User: The target is the S4 RNA-binding domain of Bartonella quintana tyrosine--tRNA ligase: AGLLALLVQAGLAKSNSEARRHIQGGGIRVNDQIIEDETCLILEEDINAQGIIKLSFGKKKHVLIKPL

The starting design is an antibody Fv: VH: QITLKESGPTLVKPTQTLTLTCTVSGFSLTEYNVHWIRQPPGKALEWLGVILHTDNKYYNAAFMSRLTITKDNSKNQVVLTMNNMDPVDTATYYCARDLDTRFYFDYWGQGTLVTVSS VL: DIQMTQSPSSLSASVGDRVTITCKASQDIEEFLAWYQQKPGKAPKLLIYDASTRHTGVPDRFSGSGYGTDFTFTISSLQPEDIATYFCQQSFDGPLTFGQGTKLEIK

Structure prediction before any mutation:
């Protein structure tokens, strides 16, 4: 799935445009890694050892995603 | 308390290089992006560029050929270098903190007036 | 580049008046607009971001609205300390751009 759409679905951004600005500003992490590519896709290899994907905006906002 | 302060020369001759230093306090340059913005006397503000907490940089294309922004995280300093100054570059220069990567400016320095003349 | 055009360029009002300033973007910028106050000789101060969200510590007499290209900034009851220039700024696309400002004076 596309990272922009996941950020909006997770409530970390209100729209794809806001999500894009956050990525461009260095504010977005996936599994604690800074993501600089707004076209990033979230794949099965992004599932961490706990079976989840962690999305972050800044230091304080985090959302855990459980893939089905 | 969050502060930013611009320092550097106030008078520069045409063709010389301007170097301004923004010293920040109350936040870390490893966590916040810092922008440079200028205001010519009596005119609108002009965005010059930004250095991200990740060290990535974006510049306004109008200034890109002569503008460099660097930083030293341990010294809490962001440095603007602008080559080949011209009298039209006379302005008050500000550094400003980005509001949570939203590209708005929540804290500004007091500004420093740089005059370019012979 | 996205051009931001403000109206009016200046205005004069009495303490207690409702003041309205508009900002128009040359293209759709959704809600990605901020309003700043700049007092003479001072740095700008952020008042409103994302068109309508008041920044921390900003009095509630300051408000903003709009979406797309047309934005409005309002002071509900003008105070003596509100003498300043007000300007908008878009954050939708680079380069970031500012309106030319509206100079507000108190009668």
């Amino acid at each position: 799935a596309g990272l922009l759409a996941l950020l909006v679905q997770a409530g970390l951004a209100k729209s794809n445009s806001e999500a894009r600005r956050h990525i461009q500003g260095g504010g977005i992490r996936v599994n604690d890694q800074i993501i600089e590519d707004e076209t990033c896709l979230i794949l099965e290899e992004d599932i961490n050892a706990q079976g989840i994907i962690k999305l972050s905006f800044g230091k304080k906002k985090h959302v855990l995603i459980k893939p089905l | 308390q969050i502060t930013l302060k611009e320092s550097g020369p106030t008078l520069v001759k045409p063709t010389q290089t301007l170097t301004l230093t923004c010293t920040v306090s109350g936040f870390s340059l490893t966590e916040y992006n810092v922008h440079w913005i200028r205001q010519p006397p009596g005119k609108a503000l002009e965005w010059l560029g930004v250095i991200l907490h990740t060290d990535n940089k974006y510049y306004n294309a109008a200034f890109m050929s002569r503008l460099t922004i660097t930083k030293d995280n341990s010294k809490n300093q962001v440095v603007l270098t602008m080559n080949n100054m011209d009298p039209v570059d006379t302005a008050t220069y500000y550094c400003a903190r980005d509001l949570d990567t939203r590209f708005y400016f929540d804290y500004w320095g007091q500004g420093t007036l740089v005059t370019v003349s012979s | 580049d996205i051009q931001m055009t403000q109206s009016p360029s200046s205005l004069s009002a009495s303490v207690g008046d409702r003041v309205t300033i508009t900002c128009k973007a040359s293209q759709d910028i959704e809600e990605f607009l901020a309003w700043y106050q700049q007092k003479p000789g001072k740095a700008p101060k952020l008042l409103i971001y994302d068109a309508s969200t008041r920044h921390t510590g900003v009095p509630d007499r300051f408000s903003g609205s709009g979406y797309g290209t047309d934005f409005t900034f309002t002071i509900s009851s003008l105070q003596p300390e509100d003498i300043a220039t007000y300007f908008c700024q878009q954050s939708f696309d680079g380069p970031l751009t500012f309106g030319q400002g509206t100079k507000l004076e108190i009668k």

How does it sit?

Reply: Every structure and binding outcome here is computed, not measured. HC and LC mark the antibody's heavy and light chains, each numbered sequentially.

The HC loops surround target G25, G26 and G27, where a helix gives way to a loop. HC N33, H53 and Y58 hydrogen-bond to the target backbone, while HC T101 and F103 add packing. LC F32 rests against target S17 and E18. Salt bridges join HC E31 to target K59, HC R102 to target E18, and LC E31 and D50 to target K14. This design is the first template.

User: What happens with HC H53V and LC D93W?

Reply: The pair is predicted to weaken binding. HC H53 hydrogen-bonds to the backbone of target G26, which a valine side chain cannot do, and LC D93 grazes target R21. The variant has no reliable pose, so the cause is uncertain.

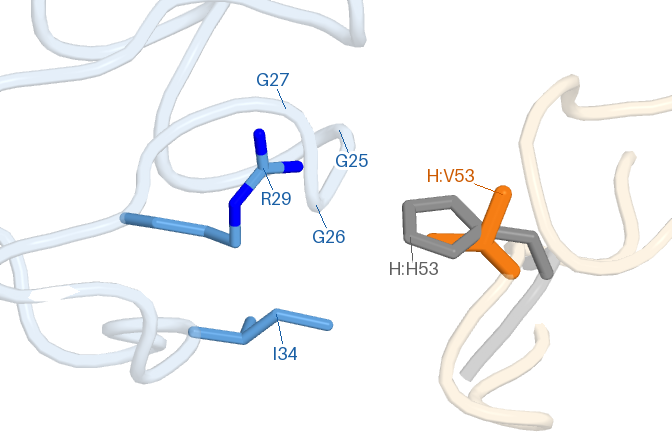
HC H53V near target G25, G26, G27, R29 and I34, with the old side chain gray, the new one orange and target residues blue. The close-ups each come from a single predicted structure, whose polar contacts are dashed; a bond that most other predictions lack is treated as absent in the text.

User: And HC R102F?

Reply: Predicted binding is about unchanged, so the template stays. Phenylalanine still lies against target H22 but trades the E18 salt bridge for a backbone hydrogen bond to R21. Gains and losses elsewhere may also cancel.

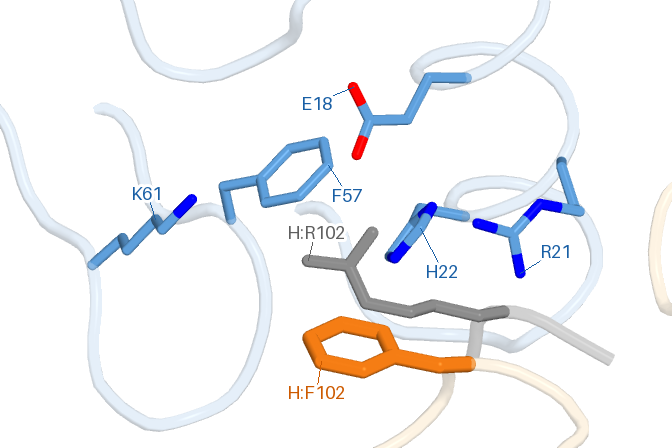
HC R102F with target E18, R21, H22, F57 and K61.

User: What about LC F32Y with LC F92D?

Reply: This variant is predicted to bind more weakly. Both phenylalanines face the target helix around S17, LC F92 only loosely. Added polarity may suit that surface poorly, but no dependable pose is available to check.

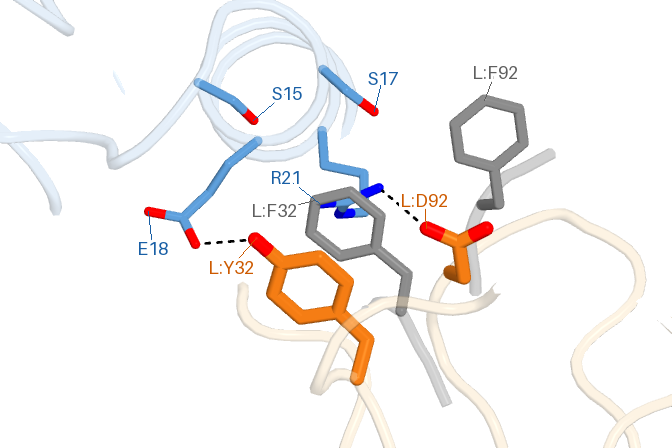
LC F32Y and F92D with target S15, S17, E18 and R21.

User: What does LC D93Y do?

Reply: It is predicted to impair binding. The aspartate only skims target R21, yet its negative charge may help near that arginine. This is tentative, since the variant cannot be placed with confidence.

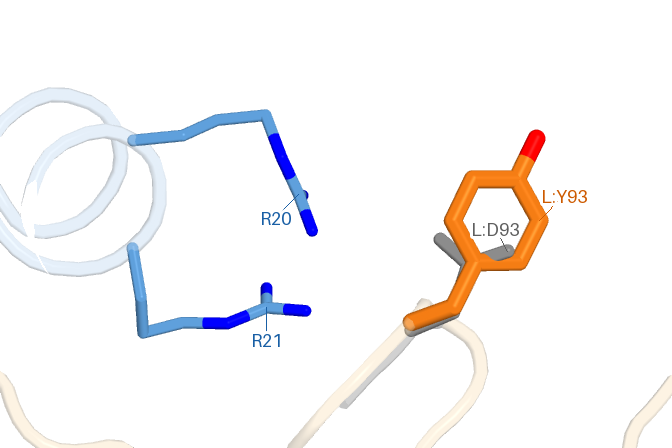
LC D93Y beside target R20 and R21.

User: How does HC T101Y fare?

Reply: It is predicted to improve binding greatly and becomes the template. Threonine at this CDR-H3 position covers target G25 and G27; tyrosine also reaches G26, F57 and G58. Glycines leave their backbone exposed, which probably gives a flat ring a good surface to lie on. Contacts with target R21 rearrange too, including a new hydrogen bond from HC Y104.

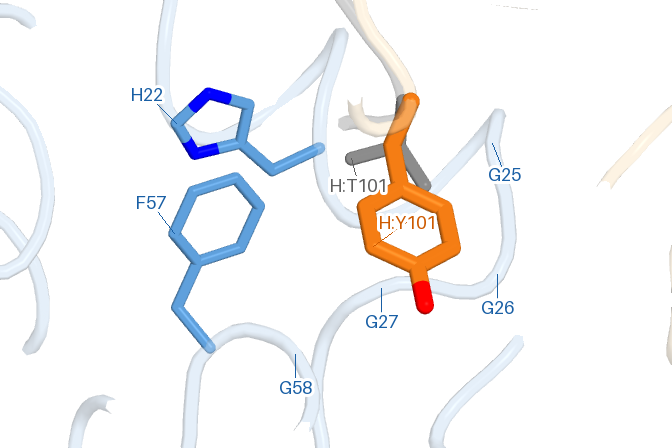
HC T101Y with target H22, G25, G26, G27, F57 and G58.

User: And HC N56R?

Reply: Predicted binding hardly moves, and the mutation is not kept in this round. On this template, either side chain only brushes target E36, and no salt bridge forms.

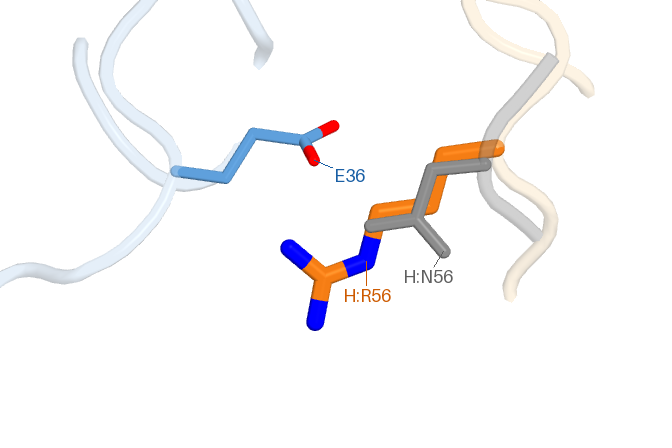
HC N56R beside target E36.

User: What about HC H53F with LC F32D?

Reply: Together they are predicted to weaken binding severely. HC F53 touches target G26 and I34 but loses histidine's hydrogen bond to the backbone. LC D32 bonds to target S17 and pairs with R21, giving up packing against S17 and E18. HC T54, Y58 and Y101 also lose contacts. The new polar links apparently cannot compensate, though neither mutation can be blamed alone.

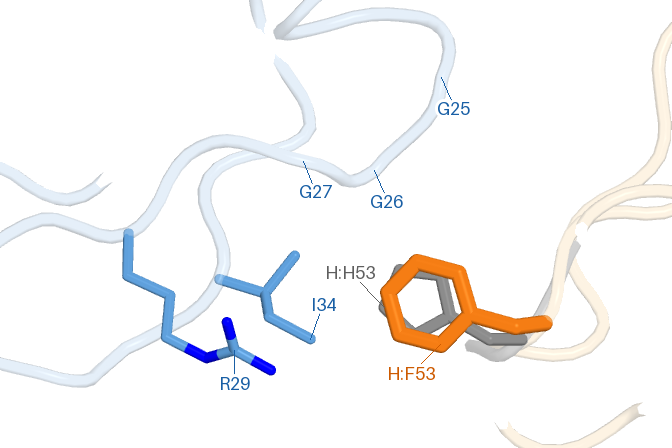
HC H53F with target G25, G26, G27, R29 and I34.

User: How do HC T54R and HC R102I do?

Reply: They are predicted to impair binding. HC R54 stays against target I34 and adds a salt bridge to E36, while HC I102 keeps touching target R21 without the like charge. Both look favorable, so the contacts do not explain the result.

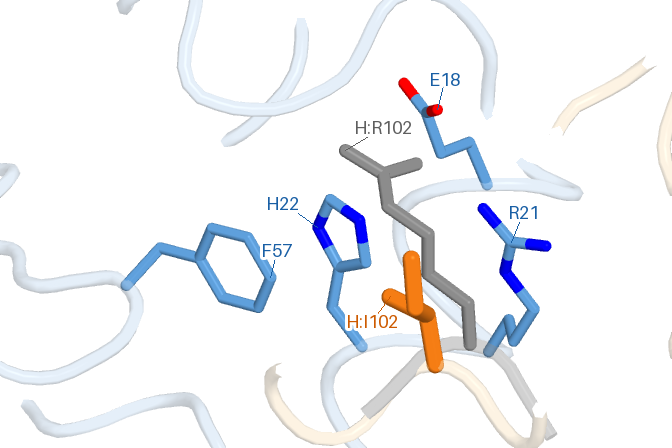
HC R102I with target E18, R21, H22 and F57.

User: And HC N33Y with HC L52V?

Reply: The variant is predicted to bind far more weakly. In the template, HC N33 hydrogen-bonds to the backbone of target G25, and HC L52 presses against that glycine. Enlarging one and shrinking the other may spoil a close fit, but no trustworthy pose emerges.

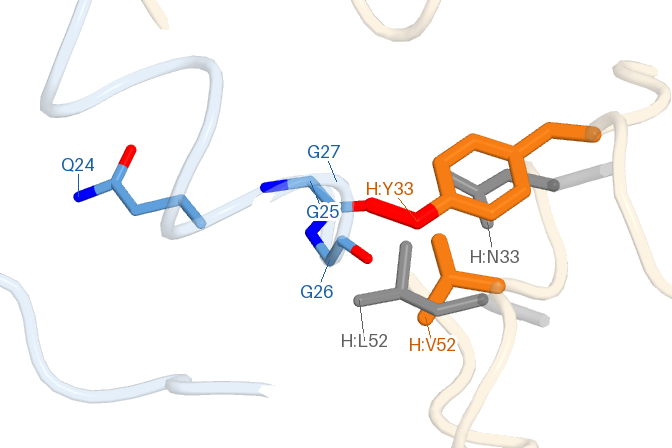
HC N33Y and L52V with target Q24, G25, G26 and G27.

User: What does HC Y58R do?

Reply: It leaves predicted binding much the same and is not carried forward. Arginine preserves tyrosine's hydrogen bond to the backbone of target Q24 and adds packing there, without evident benefit.

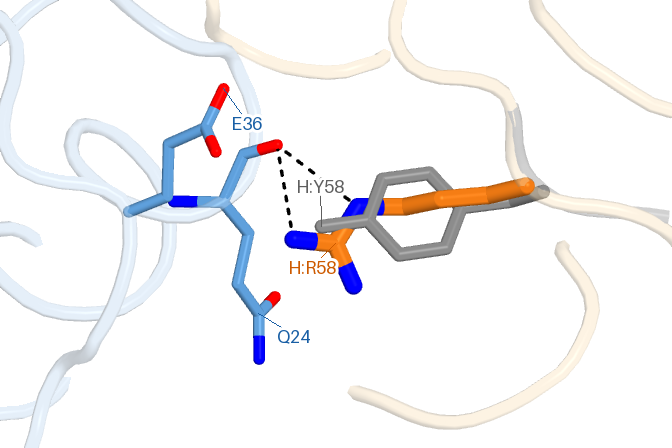
HC Y58R with target Q24 and E36.

User: What about HC Y58T with LC F32M?

Reply: This pair is predicted to strengthen binding, and both join the template. HC T58 gives up the bond to target Q24, while flexible, nonpolar LC M32 retains the ring's packing against target S17, E18 and R21. HC R102 shifts from target R21 to F57, LC E30 bonds to target S15, and LC D50 regains its salt bridge to target K14. The gain may come from this resettling, with neither mutation isolated.

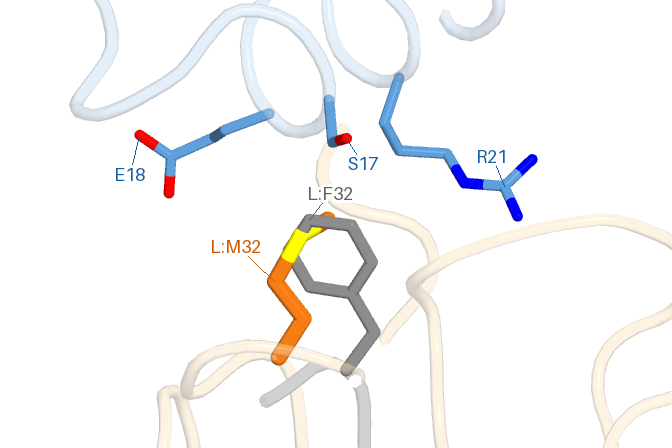
LC F32M with target S17, E18 and R21.

User: And LC E30A?

Reply: The mutation is predicted to weaken binding. Glutamate in CDR-L1 hydrogen-bonds to target S15, whereas alanine makes no lasting contact. Losing that polar link is the likely cost.

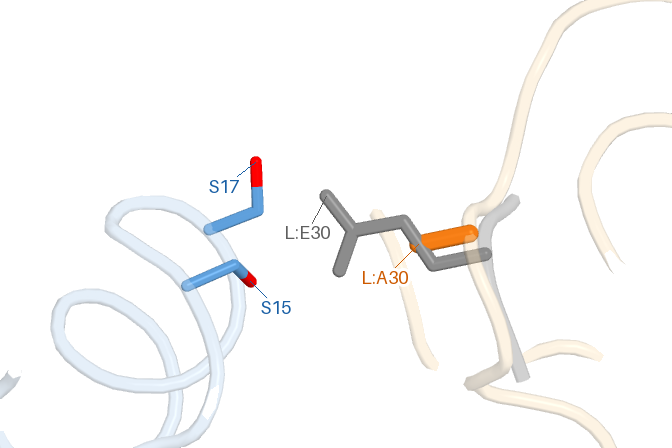
LC E30A with target S15 and S17.

User: How do HC T54K and LC D93A fare?

Reply: With both, the antibody is predicted to bind more weakly. Lysine keeps threonine's contact with target I34 and gains a salt bridge to E36. Alanine, like aspartate, scarcely meets target R21. Either the added positive charge or the lost negative one could be responsible; the contacts do not settle it.

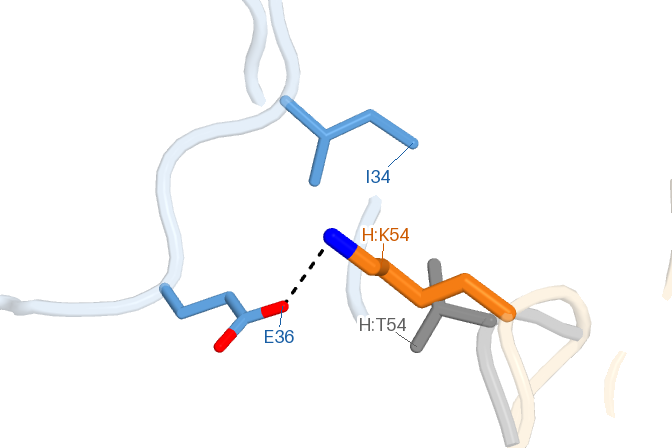
HC T54K with target I34 and E36.

User: What about HC T54I?

Reply: Predicted binding holds level, so threonine stays. Both branched side chains lean on target I34, and the extra nonpolar bulk seems to add little.

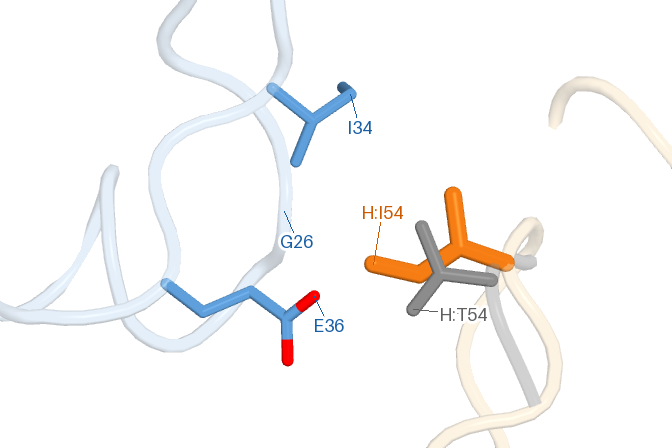
HC T54I with target G26, I34 and E36.

User: And HC D100M?

Reply: No clear change in binding is predicted, and the template stands. Either residue only grazes target F57, which may be why the swap matters little.

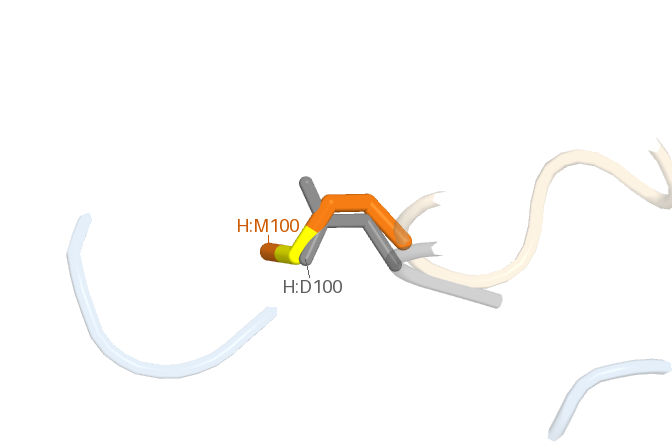
HC D100M, with no target residue near enough to draw.

User: What happens with HC N56R and LC G94N?

Reply: The combination is predicted to improve binding and becomes the template. Both old residues hardly reach the target. HC R56 now lies against target E36 and hydrogen-bonds to its backbone. LC N94 and the backbone of LC F92 bond to target R21, which loses its contact with LC M32. HC N56R alone is neutral on an earlier template, so the gain could reflect LC G94N, the pairing or the changed surroundings.

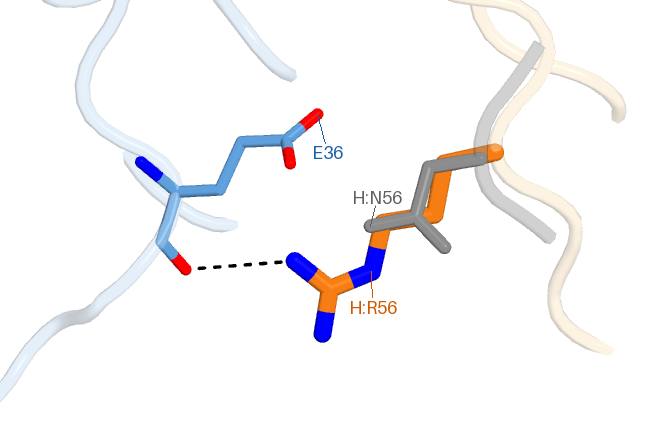
HC N56R next to target E36.

User: Which design ranks highest?

Reply: The one carrying HC N56R, Y58T and T101Y with LC F32M and G94N. It has a confidently modelled interface and is predicted to bind far more tightly than the start.

Its sequence is: VH: QITLKESGPTLVKPTQTLTLTCTVSGFSLTEYNVHWIRQPPGKALEWLGVILHTDRKTYNAAFMSRLTITKDNSKNQVVLTMNNMDPVDTATYYCARDLDYRFYFDYWGQGTLVTVSS VL: DIQMTQSPSSLSASVGDRVTITCKASQDIEEMLAWYQQKPGKAPKLLIYDASTRHTGVPDRFSGSGYGTDFTFTISSLQPEDIATYFCQQSFDNPLTFGQGTKLEIK

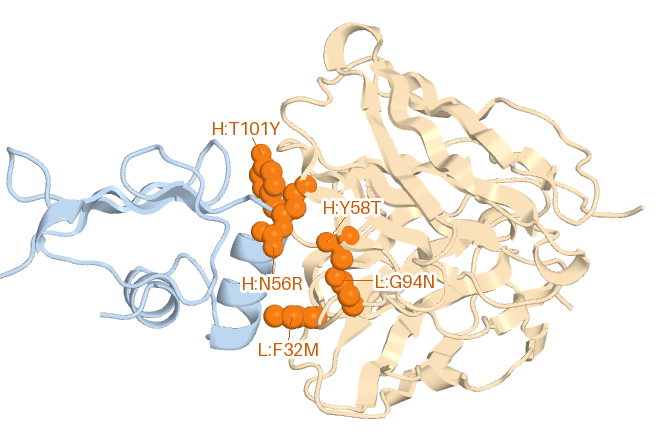
The whole final complex, with the target pale blue, the binder pale orange and side chains that differ from the start as orange spheres.

User: What does this target want from a binder?

Reply: Above all, the predictions favor tyrosine at HC 101, spread over the target's glycine-rich surface and F57. Around it, they favor keeping HC N33 and H53 to hydrogen-bond with exposed backbone, and nonpolar HC L52 and F103 against target G25. Along the helix, they favor nonpolar packing at LC 32, glutamate at LC 30 for target S15, and a hydrogen-bond partner such as LC N94 for target R21. The top design also sets HC R56 against target E36 and keeps acidic partners for target K14 and K59.

HC 54, 58, 100 and 102 each tolerate some change. The predictions argue against LC E30A and D93Y and, from paired mutations only, against replacing HC N33, L52 or H53, a polar residue at LC 32, or a positive one at HC 54. An added salt bridge is no assurance of tighter predicted binding.